# Fitting a helical minibinder to an FeS cluster biogenesis domain

How do you grip a loop that is partly greasy and partly polar? That was the problem posed by our target, an FeS cluster biogenesis domain-containing protein. The site centred on a loop of leucines, serine and threonine, with a helical tyrosine beside it and charged residues around the rim. Covering such a surface takes nonpolar groups out of water, which is favorable, but it also strips water from polar groups, which then need new partners.

The target sequence was: MKYLIDAIMDIAKENPDGFTIELSTLLKVEKGFSIAYKETQNCFGVDGLEIVIEHAKRHGNVVGGWLNEDNNLFYFDSVKILEDEREAIRLGIENEQIAIFDLTNLRLIKL

The starting binder, a helical design of 83 residues, was: SEEAERLGRPVRALFAEMKSLGLEEYIDDLQAKVVIAVRDKSVTAEELERQHRAFREAVGSIAPEDLLEAAEEVFRGLIRYVQ

Backbone model:
């Protein structure tokens, strides 16, 4: 766990605009639709990352992150990657998300 | 990416099988080795072969053959990745 947290924090420093990585390898996820889980909303910093990692291990095995420039805190999300747009939209609505992200086409889909 | 999926899928399968067999205590260390191999350009095929042998020695007396085969697929993929 500690090594994983340190590695993801390093990735966060390198990618303030955002990243999506798969936990088993920490390689970037570049295709599909990214849907955040409701349960890990508002998680930031090392303590937030620990929560997100534990959730992701039991769910989608993918972590997203981004720098909130309003408060200068780095936020993390537990996310699910789906290939099918209709199912991704349904899951986004189920998780009460305002939007989901299309990693393949780099576009936000408002719900 | 295609490379991320080709490498990641065997790793996820191995960890899932290890969890189902009660070998969760070995997952964190193995995951660290995978992550280091992906991120550290100095990792060599020789080092990965040593790590594979060490893993087999650590779990070999209690691991079923299909788990050992899954581990071999993971390390073969990592060796291909660093070359």
């Amino acid at each position: 766990m500690k090594y994983l947290i340190d590695a993801i924090m390093d990735i966060a420093k390198e990618n303030p605009d955002g990243f999506t990585i798969e936990l088993s390898t920490l390689l970037k996820v570049e295709k599909g639709f990214s849907i955040a889980y409701k349960e890990t909303q508002n998680c930031f910093g090392v303590d937030g990352l620990e929560i997100v990692i534990e959730h992701a291990k039991r769910h989608g095995n993918v972590v997203g992150g981004w720098l909130n420039e309003d408060n200068n805190l780095f936020y993390f999300d537990s996310v699910k990657i789906l290939e099918d747009e209709r199912e991704a939209i349904r899951l986004g609505i189920e998780n009460e998300q305002i939007a989901i992200f299309d990693l393949t086409n780099l576009r936000l889909i408002k719900l | 990416s295609e490379e991320a999926e080709r490498l990641g899928r065997p790793v996820r399968a191995l960890f899932a099988e290890m969890k189902s067999l009660g070998l969760e205590e070995y997952i964190d260390d193995l995951q660290a080795k995978v992550v280091i191999a992906v991120r550290d350009k100095s990792v060599t095929a020789e080092e990965l072969e040593r790590q594979h042998r060490a893993f087999r020695e650590a779990v070999g007396s209690i691991a079923p053959e299909d788990l050992l085969e899954a581990a071999e697929e993971v390390f073969r993929g990592l060796i291909r990745y660093v070359q």

Every structure and effect I describe was predicted by a model, and none was checked by experiment. Each variant was built from the best design at that point, which I call the parent, and was compared with it. All changes were made in the binder.

## V35N

Replacing the binder's V35 with asparagine reduced predicted binding. In the parent, this valine on helix 2 rested against the target's Y3, T25 and L26, spanning the helical tyrosine and the loop. Asparagine is similar in size, but it offered a polar amide where there had been only hydrocarbon. The variant could not be placed reliably on the target, so I can only infer that the amide was costly to bury there.

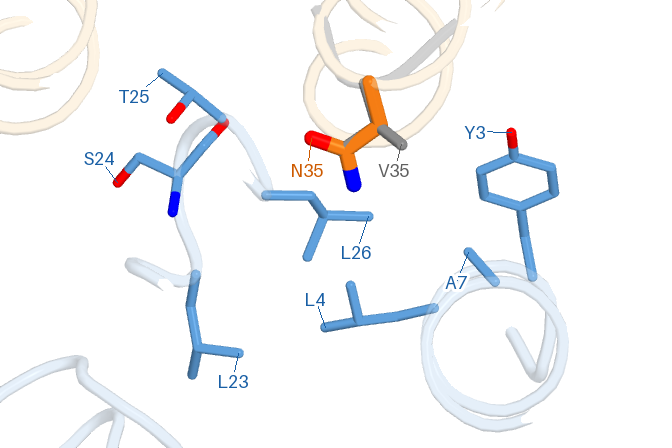
V35N is shown with target residues including Y3, T25 and L26, with the old side chain in gray, the new one in orange and the target's residues in blue. These views use one predicted model apiece and draw its polar contacts as dashes; the text follows the consensus of the predictions, so the two can differ.

## L7M, K19F and Y81F

With L7M, K19F and Y81F together, predicted binding was greatly reduced. All three positions had been peripheral: L7 on binder helix 1 and Y81 on helix 4 grazed the target's L27, while K19 on helix 1 just reached the target's K57. No dependable complex emerged. Such light contacts did not explain so large a loss, and no single change could be blamed.

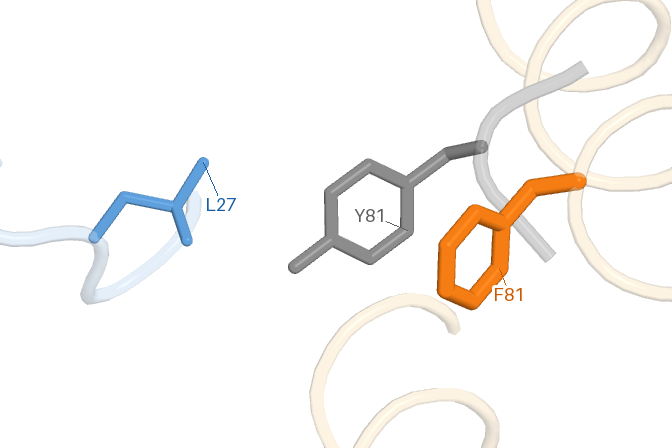
Y81F appears beside the target's L27, with the variant overlaid on the parent's pose.

## R12L, F15Y and Y81L

The combination of R12L, F15Y and Y81L reduced predicted binding. On binder helix 1, R12 had formed a salt bridge with the target's E22, which leucine cannot do. The binder's F15 and Y81 had only brushed the target's S24 and L27, respectively. The missing charge pair was a plausible cause, but the changes came together and the variant's placement was uncertain.

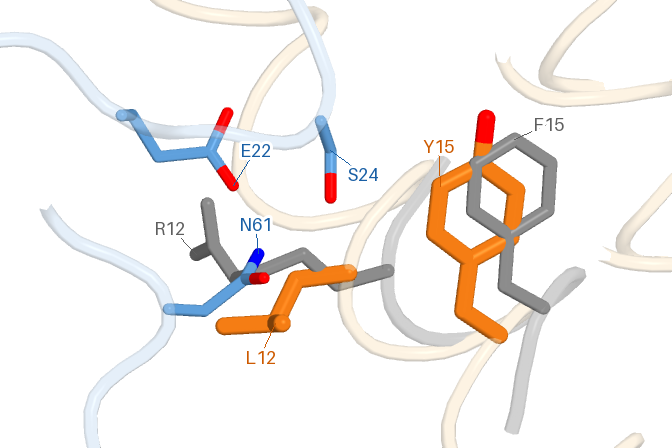
R12L and F15Y are shown with the target's E22, S24 and N61.

## S1K, V34H and V35F

Predicted binding was sharply reduced by S1K, V34H and V35F. The binder's terminal S1 had made only glancing contact with the target's K28 and E30. The helix 2 valines were more involved, with V34 against the target's T25 and V35 against its Y3, T25 and L26. Exchanging compact side chains for rings may have crowded the loop, although there was no trustworthy structure to confirm it.

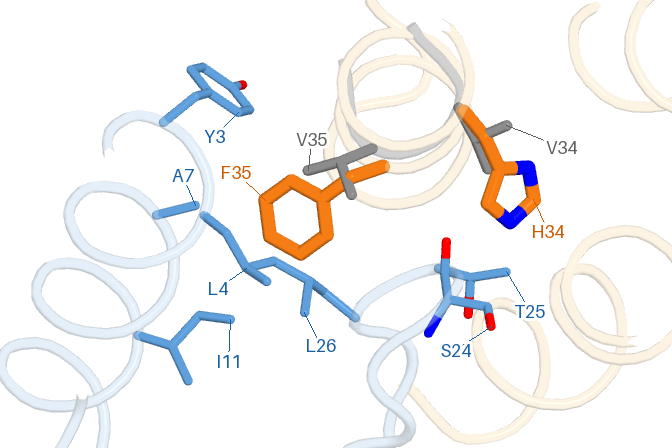
V35F and V34H are overlaid on the parent's pose near the target's Y3, T25 and L26.

## K19W

On its own, K19W reduced predicted binding. This helix 1 lysine had lain just within reach of the target's K57, so you might have expected that removing a positive charge would help. Yet the tryptophan variant found no well-defined position on the target. A large aromatic may have been ill-suited to this edge, but the contacts gave no clear reason.

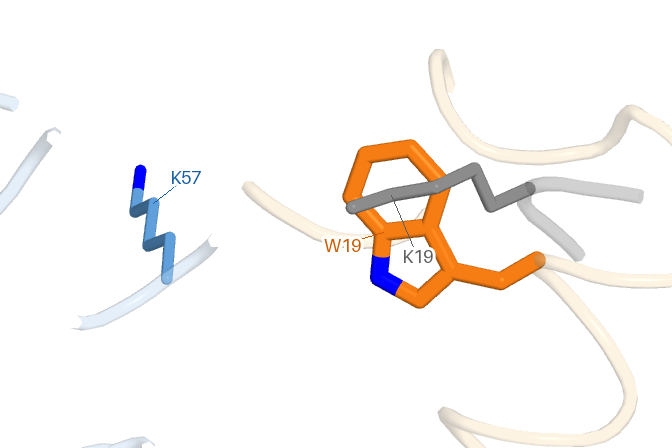
K19W is shown next to the target's K57.

## A32E

Changing A32 to glutamate improved predicted binding. The alanine, on binder helix 2, had scarcely met the target's Y3. The glutamate lay against that tyrosine, and a backbone hydrogen bond to it appeared as well. Remember that glutamate has a short hydrocarbon stem below its charge. That extra reach probably helped, since no salt bridge was seen for the new residue. A32E was carried forward.

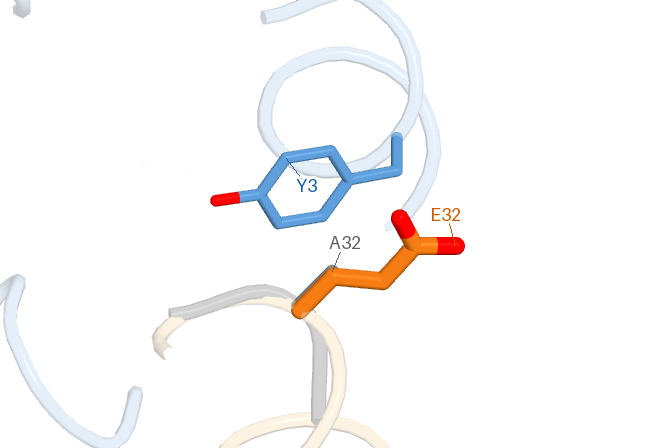
A32E is shown beside the target's Y3.

## V38Y

When V38Y was added to this new parent, predicted binding was reduced. The valine, on binder helix 2, had leaned on the target's L27, a simple pairing of aliphatic side chains. With tyrosine there, the binding mode became uncertain. Perhaps the larger ring was hard to accommodate among the residues this parent provided.

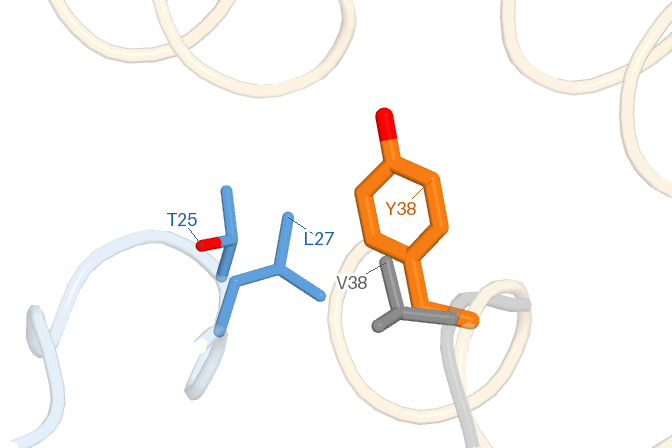
V38Y is shown with the target's T25 and L27.

## A4P

Predicted binding improved with A4P, near the start of binder helix 1. Proline kept the alanine's contact with the target's L27, and elsewhere the binder's R39 gained a salt bridge to the target's E14. Proline restricts the backbone and is often tolerated in a helix's first turn, so it may have subtly adjusted how the binder sat. The parent now carried A4P and A32E.

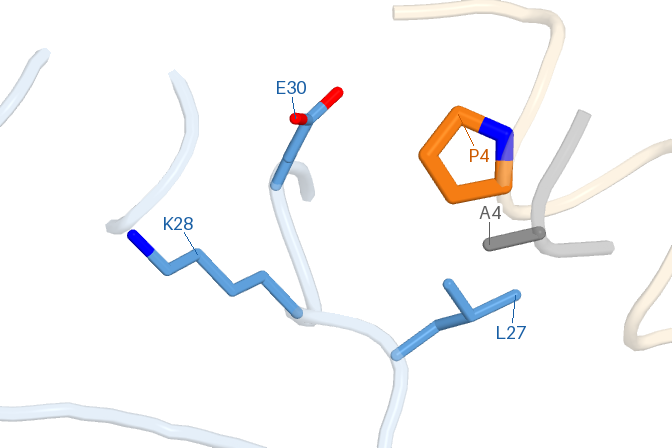
A4P is shown with the target's L27, K28 and E30.

## P4A, V38Y and R39H

Together, P4A, V38Y and R39H greatly reduced predicted binding. Back as alanine, binder position 4 only skimmed the target's L27 and K28. On helix 2, Y38 lay against the target's T25 and L27. H39 gave up the arginine's contact with the target's I11 and its salt bridge to E14, instead meeting L26 and hydrogen bonding to the backbone of T25 and L26. The binder's Y81 also lost its hold on the target's L27. The new contacts looked reasonable, but apparently did not make up for those surrendered.

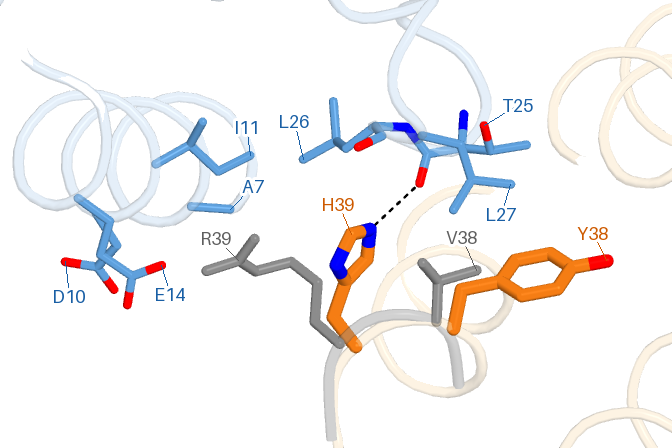
R39H and V38Y are shown with target residues including I11, E14, T25, L26 and L27.

## P4V, Q31T and E32W

For the variant with P4V, Q31T and E32W, predicted binding was strongly reduced. In the parent, P4 had touched the target's L27, and E32 had engaged its Y3. Q31, on binder helix 2, had rested on the target's L4 and hydrogen bonded to the backbone of L23. Threonine may have been too short for that bond, and tryptophan too bulky beside the tyrosine, but with simultaneous changes and no reliable complex these remained guesses.

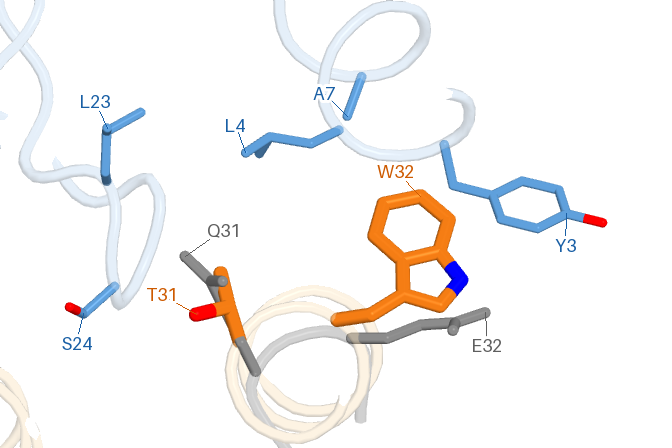
Q31T and E32W are shown near the target's Y3, L4 and L23.

## R39H

R39H alone left predicted binding essentially unchanged. Again the histidine traded the target's I11 and E14 for packing against L26 and hydrogen bonds to the backbone of T25 and L26, and again the binder's Y81 came away from the target's L27. I read this as a roughly even exchange, which suggested that R39H by itself had not caused the large loss seen with P4A and V38Y. The parent kept its arginine.

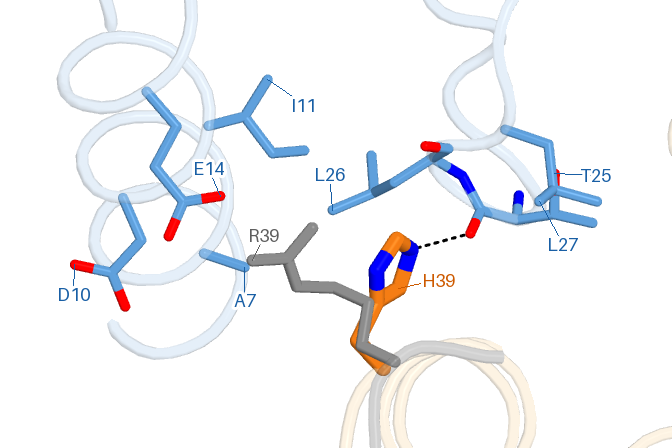
R39H is shown among the target's I11, E14, T25 and L26.

## F15M, Q31V and V35L

A large reduction in predicted binding followed F15M, Q31V and V35L. The binder's F15 had been resting on the target's S24, Q31 had bonded to the backbone of its L23, and V35 had fitted against its Y3, T25 and L26. A valine side chain cannot hydrogen bond, and leucine, though nonpolar, is longer than valine and branches differently. Any of the changes might have mattered, and no convincing arrangement emerged to help distinguish them.

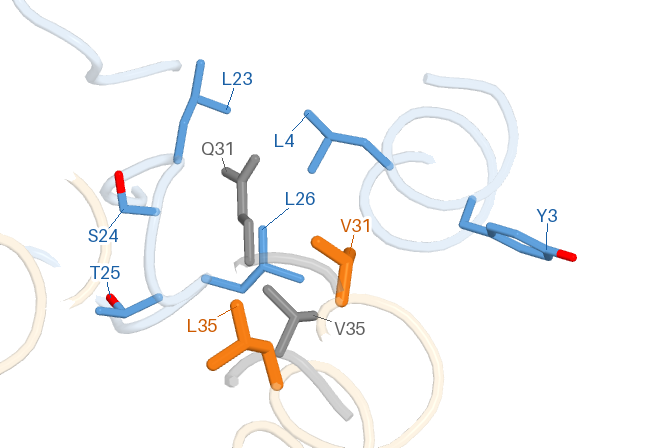
V35L and Q31V are shown with target residues including Y3, L23, T25 and L26.

## Q31H

With Q31H, predicted binding was about unchanged. Histidine preserved the contacts with the target's L4 and the L23 backbone, and added packing and hydrogen bonds with Y3 and S24, the latter bond through the backbone. The binder's L7 also reached the target's T25. However, the binder's V11 and V35 lost contact with that threonine, and F15 left the target's S24. Local gains seemed to be offset elsewhere, and the parent stayed as it was.

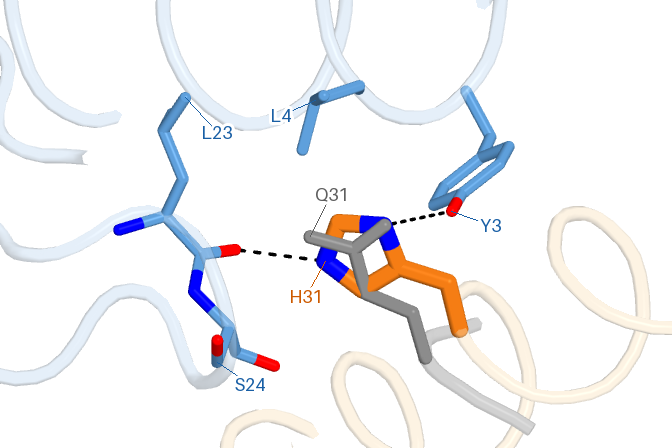
Q31H is shown with the target's Y3, L4, L23 and S24.

## Q31H, V38Y and R39H

Combining Q31H, V38Y and R39H greatly improved predicted binding. H31 sat against the target's L4 and S24 and hydrogen bonded to the backbone of L23 and S24. H39 bonded to the backbone of the target's T25 and L26 while touching L26 and L27. Y38 covered the target's T25 as well as L27.

The binder also shifted on the site. Its P4 gained contact with the target's E22 and V29, and its E5 with the target's I81, while its L7, V11 and F15 lost contacts with the target's L27, T25 and S24, respectively.

Recall that each histidine alone had been neutral, and that V38Y had reduced predicted binding in an earlier parent. My inference was that the histidines together held the loop backbone in an arrangement that suited the tyrosine, possibly with help from P4. No single change earned the credit, and all three were carried forward.

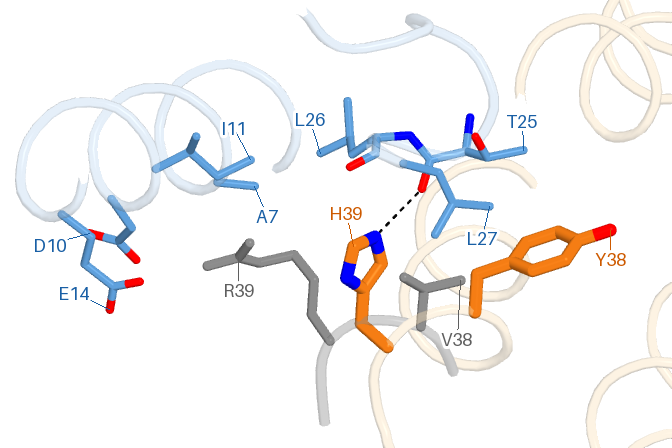
R39H and V38Y are shown near the target's I11, E14, T25, L26 and L27.

## G8Y

G8Y left predicted binding much reduced. This glycine on binder helix 1 had lightly approached the target's E22, S24 and T25. Sparse contact can look like room to grow, but it can also mark a spot where a helix passes too close for a large side chain. The tyrosine variant had no credible docked position, consistent with crowding.

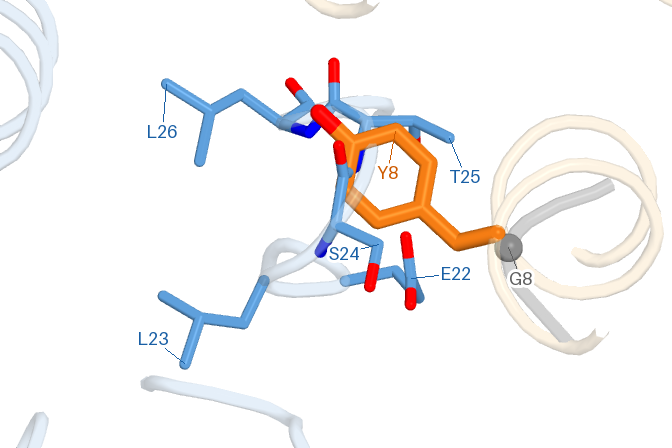
G8Y is overlaid on the parent's pose beside the target's E22, S24 and T25.

## E5D, G8D and V35E

With E5D, G8D and V35E, predicted binding was severely reduced. The binder's E5 had touched the target's I81 close to the like-charged E83, and aspartate kept that charge on a shorter arm. G8D introduced an acid near the target's E22, while V35E put another where valine had met the target's Y3, T25 and L26. Repulsion and buried charge were both plausible causes, but the changes were not separated and the complex was poorly defined. The parent was retained.

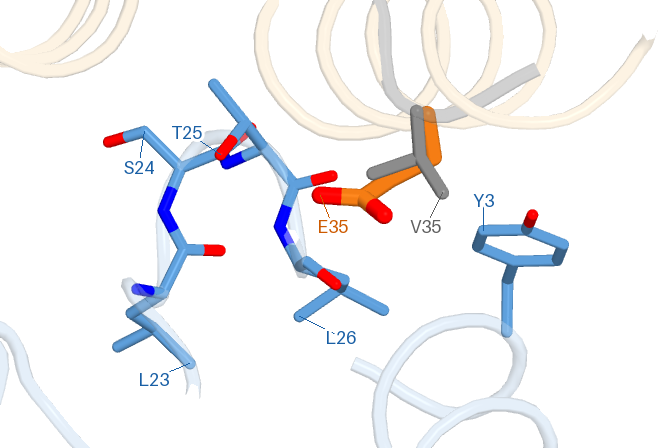
V35E is overlaid on the parent's pose among target residues including Y3, T25 and L26.

## A4P, Q31H, A32E, V38Y and R39H

The best design overall carried these five changes. Its predicted binding was greatly improved over the start, and its interface was modelled with confidence.

Its sequence was: SEEPERLGRPVRALFAEMKSLGLEEYIDDLHEKVVIAYHDKSVTAEELERQHRAFREAVGSIAPEDLLEAAEEVFRGLIRYVQ

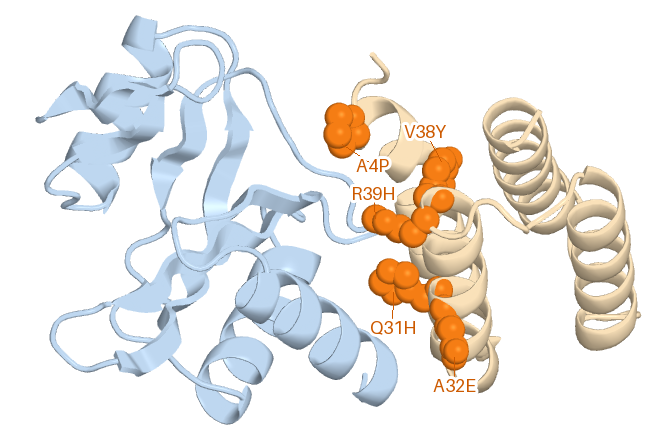
The whole final complex is shown with the target in pale blue, the binder in pale orange and the side chains that differ from the start as orange spheres.

So what did this target want from a binder? The predictions favored a helix that met both the backbone and the side chains of the target's loop from L23 to L27. Histidines at binder positions 31 and 39 supplied the hydrogen bonds, and tyrosine at 38 covered the target's T25 and L27, with a benefit seen only as a set. Between them, the predictions favored a compact, nonpolar valine at 35, along with glutamate at 32 against the target's Y3. On helix 1, they favored proline at 4 beside the target's L27.

They argued against polar or larger residues at binder position 35, and against bulk or negative charge at 8, although only V35N and G8Y were examined alone. Variants that replaced the binder's R12 or put an aromatic at 19 also fared poorly. Above all, the predictions favored choosing positions 31, 38 and 39 together, because their separate effects were a poor guide to the combination.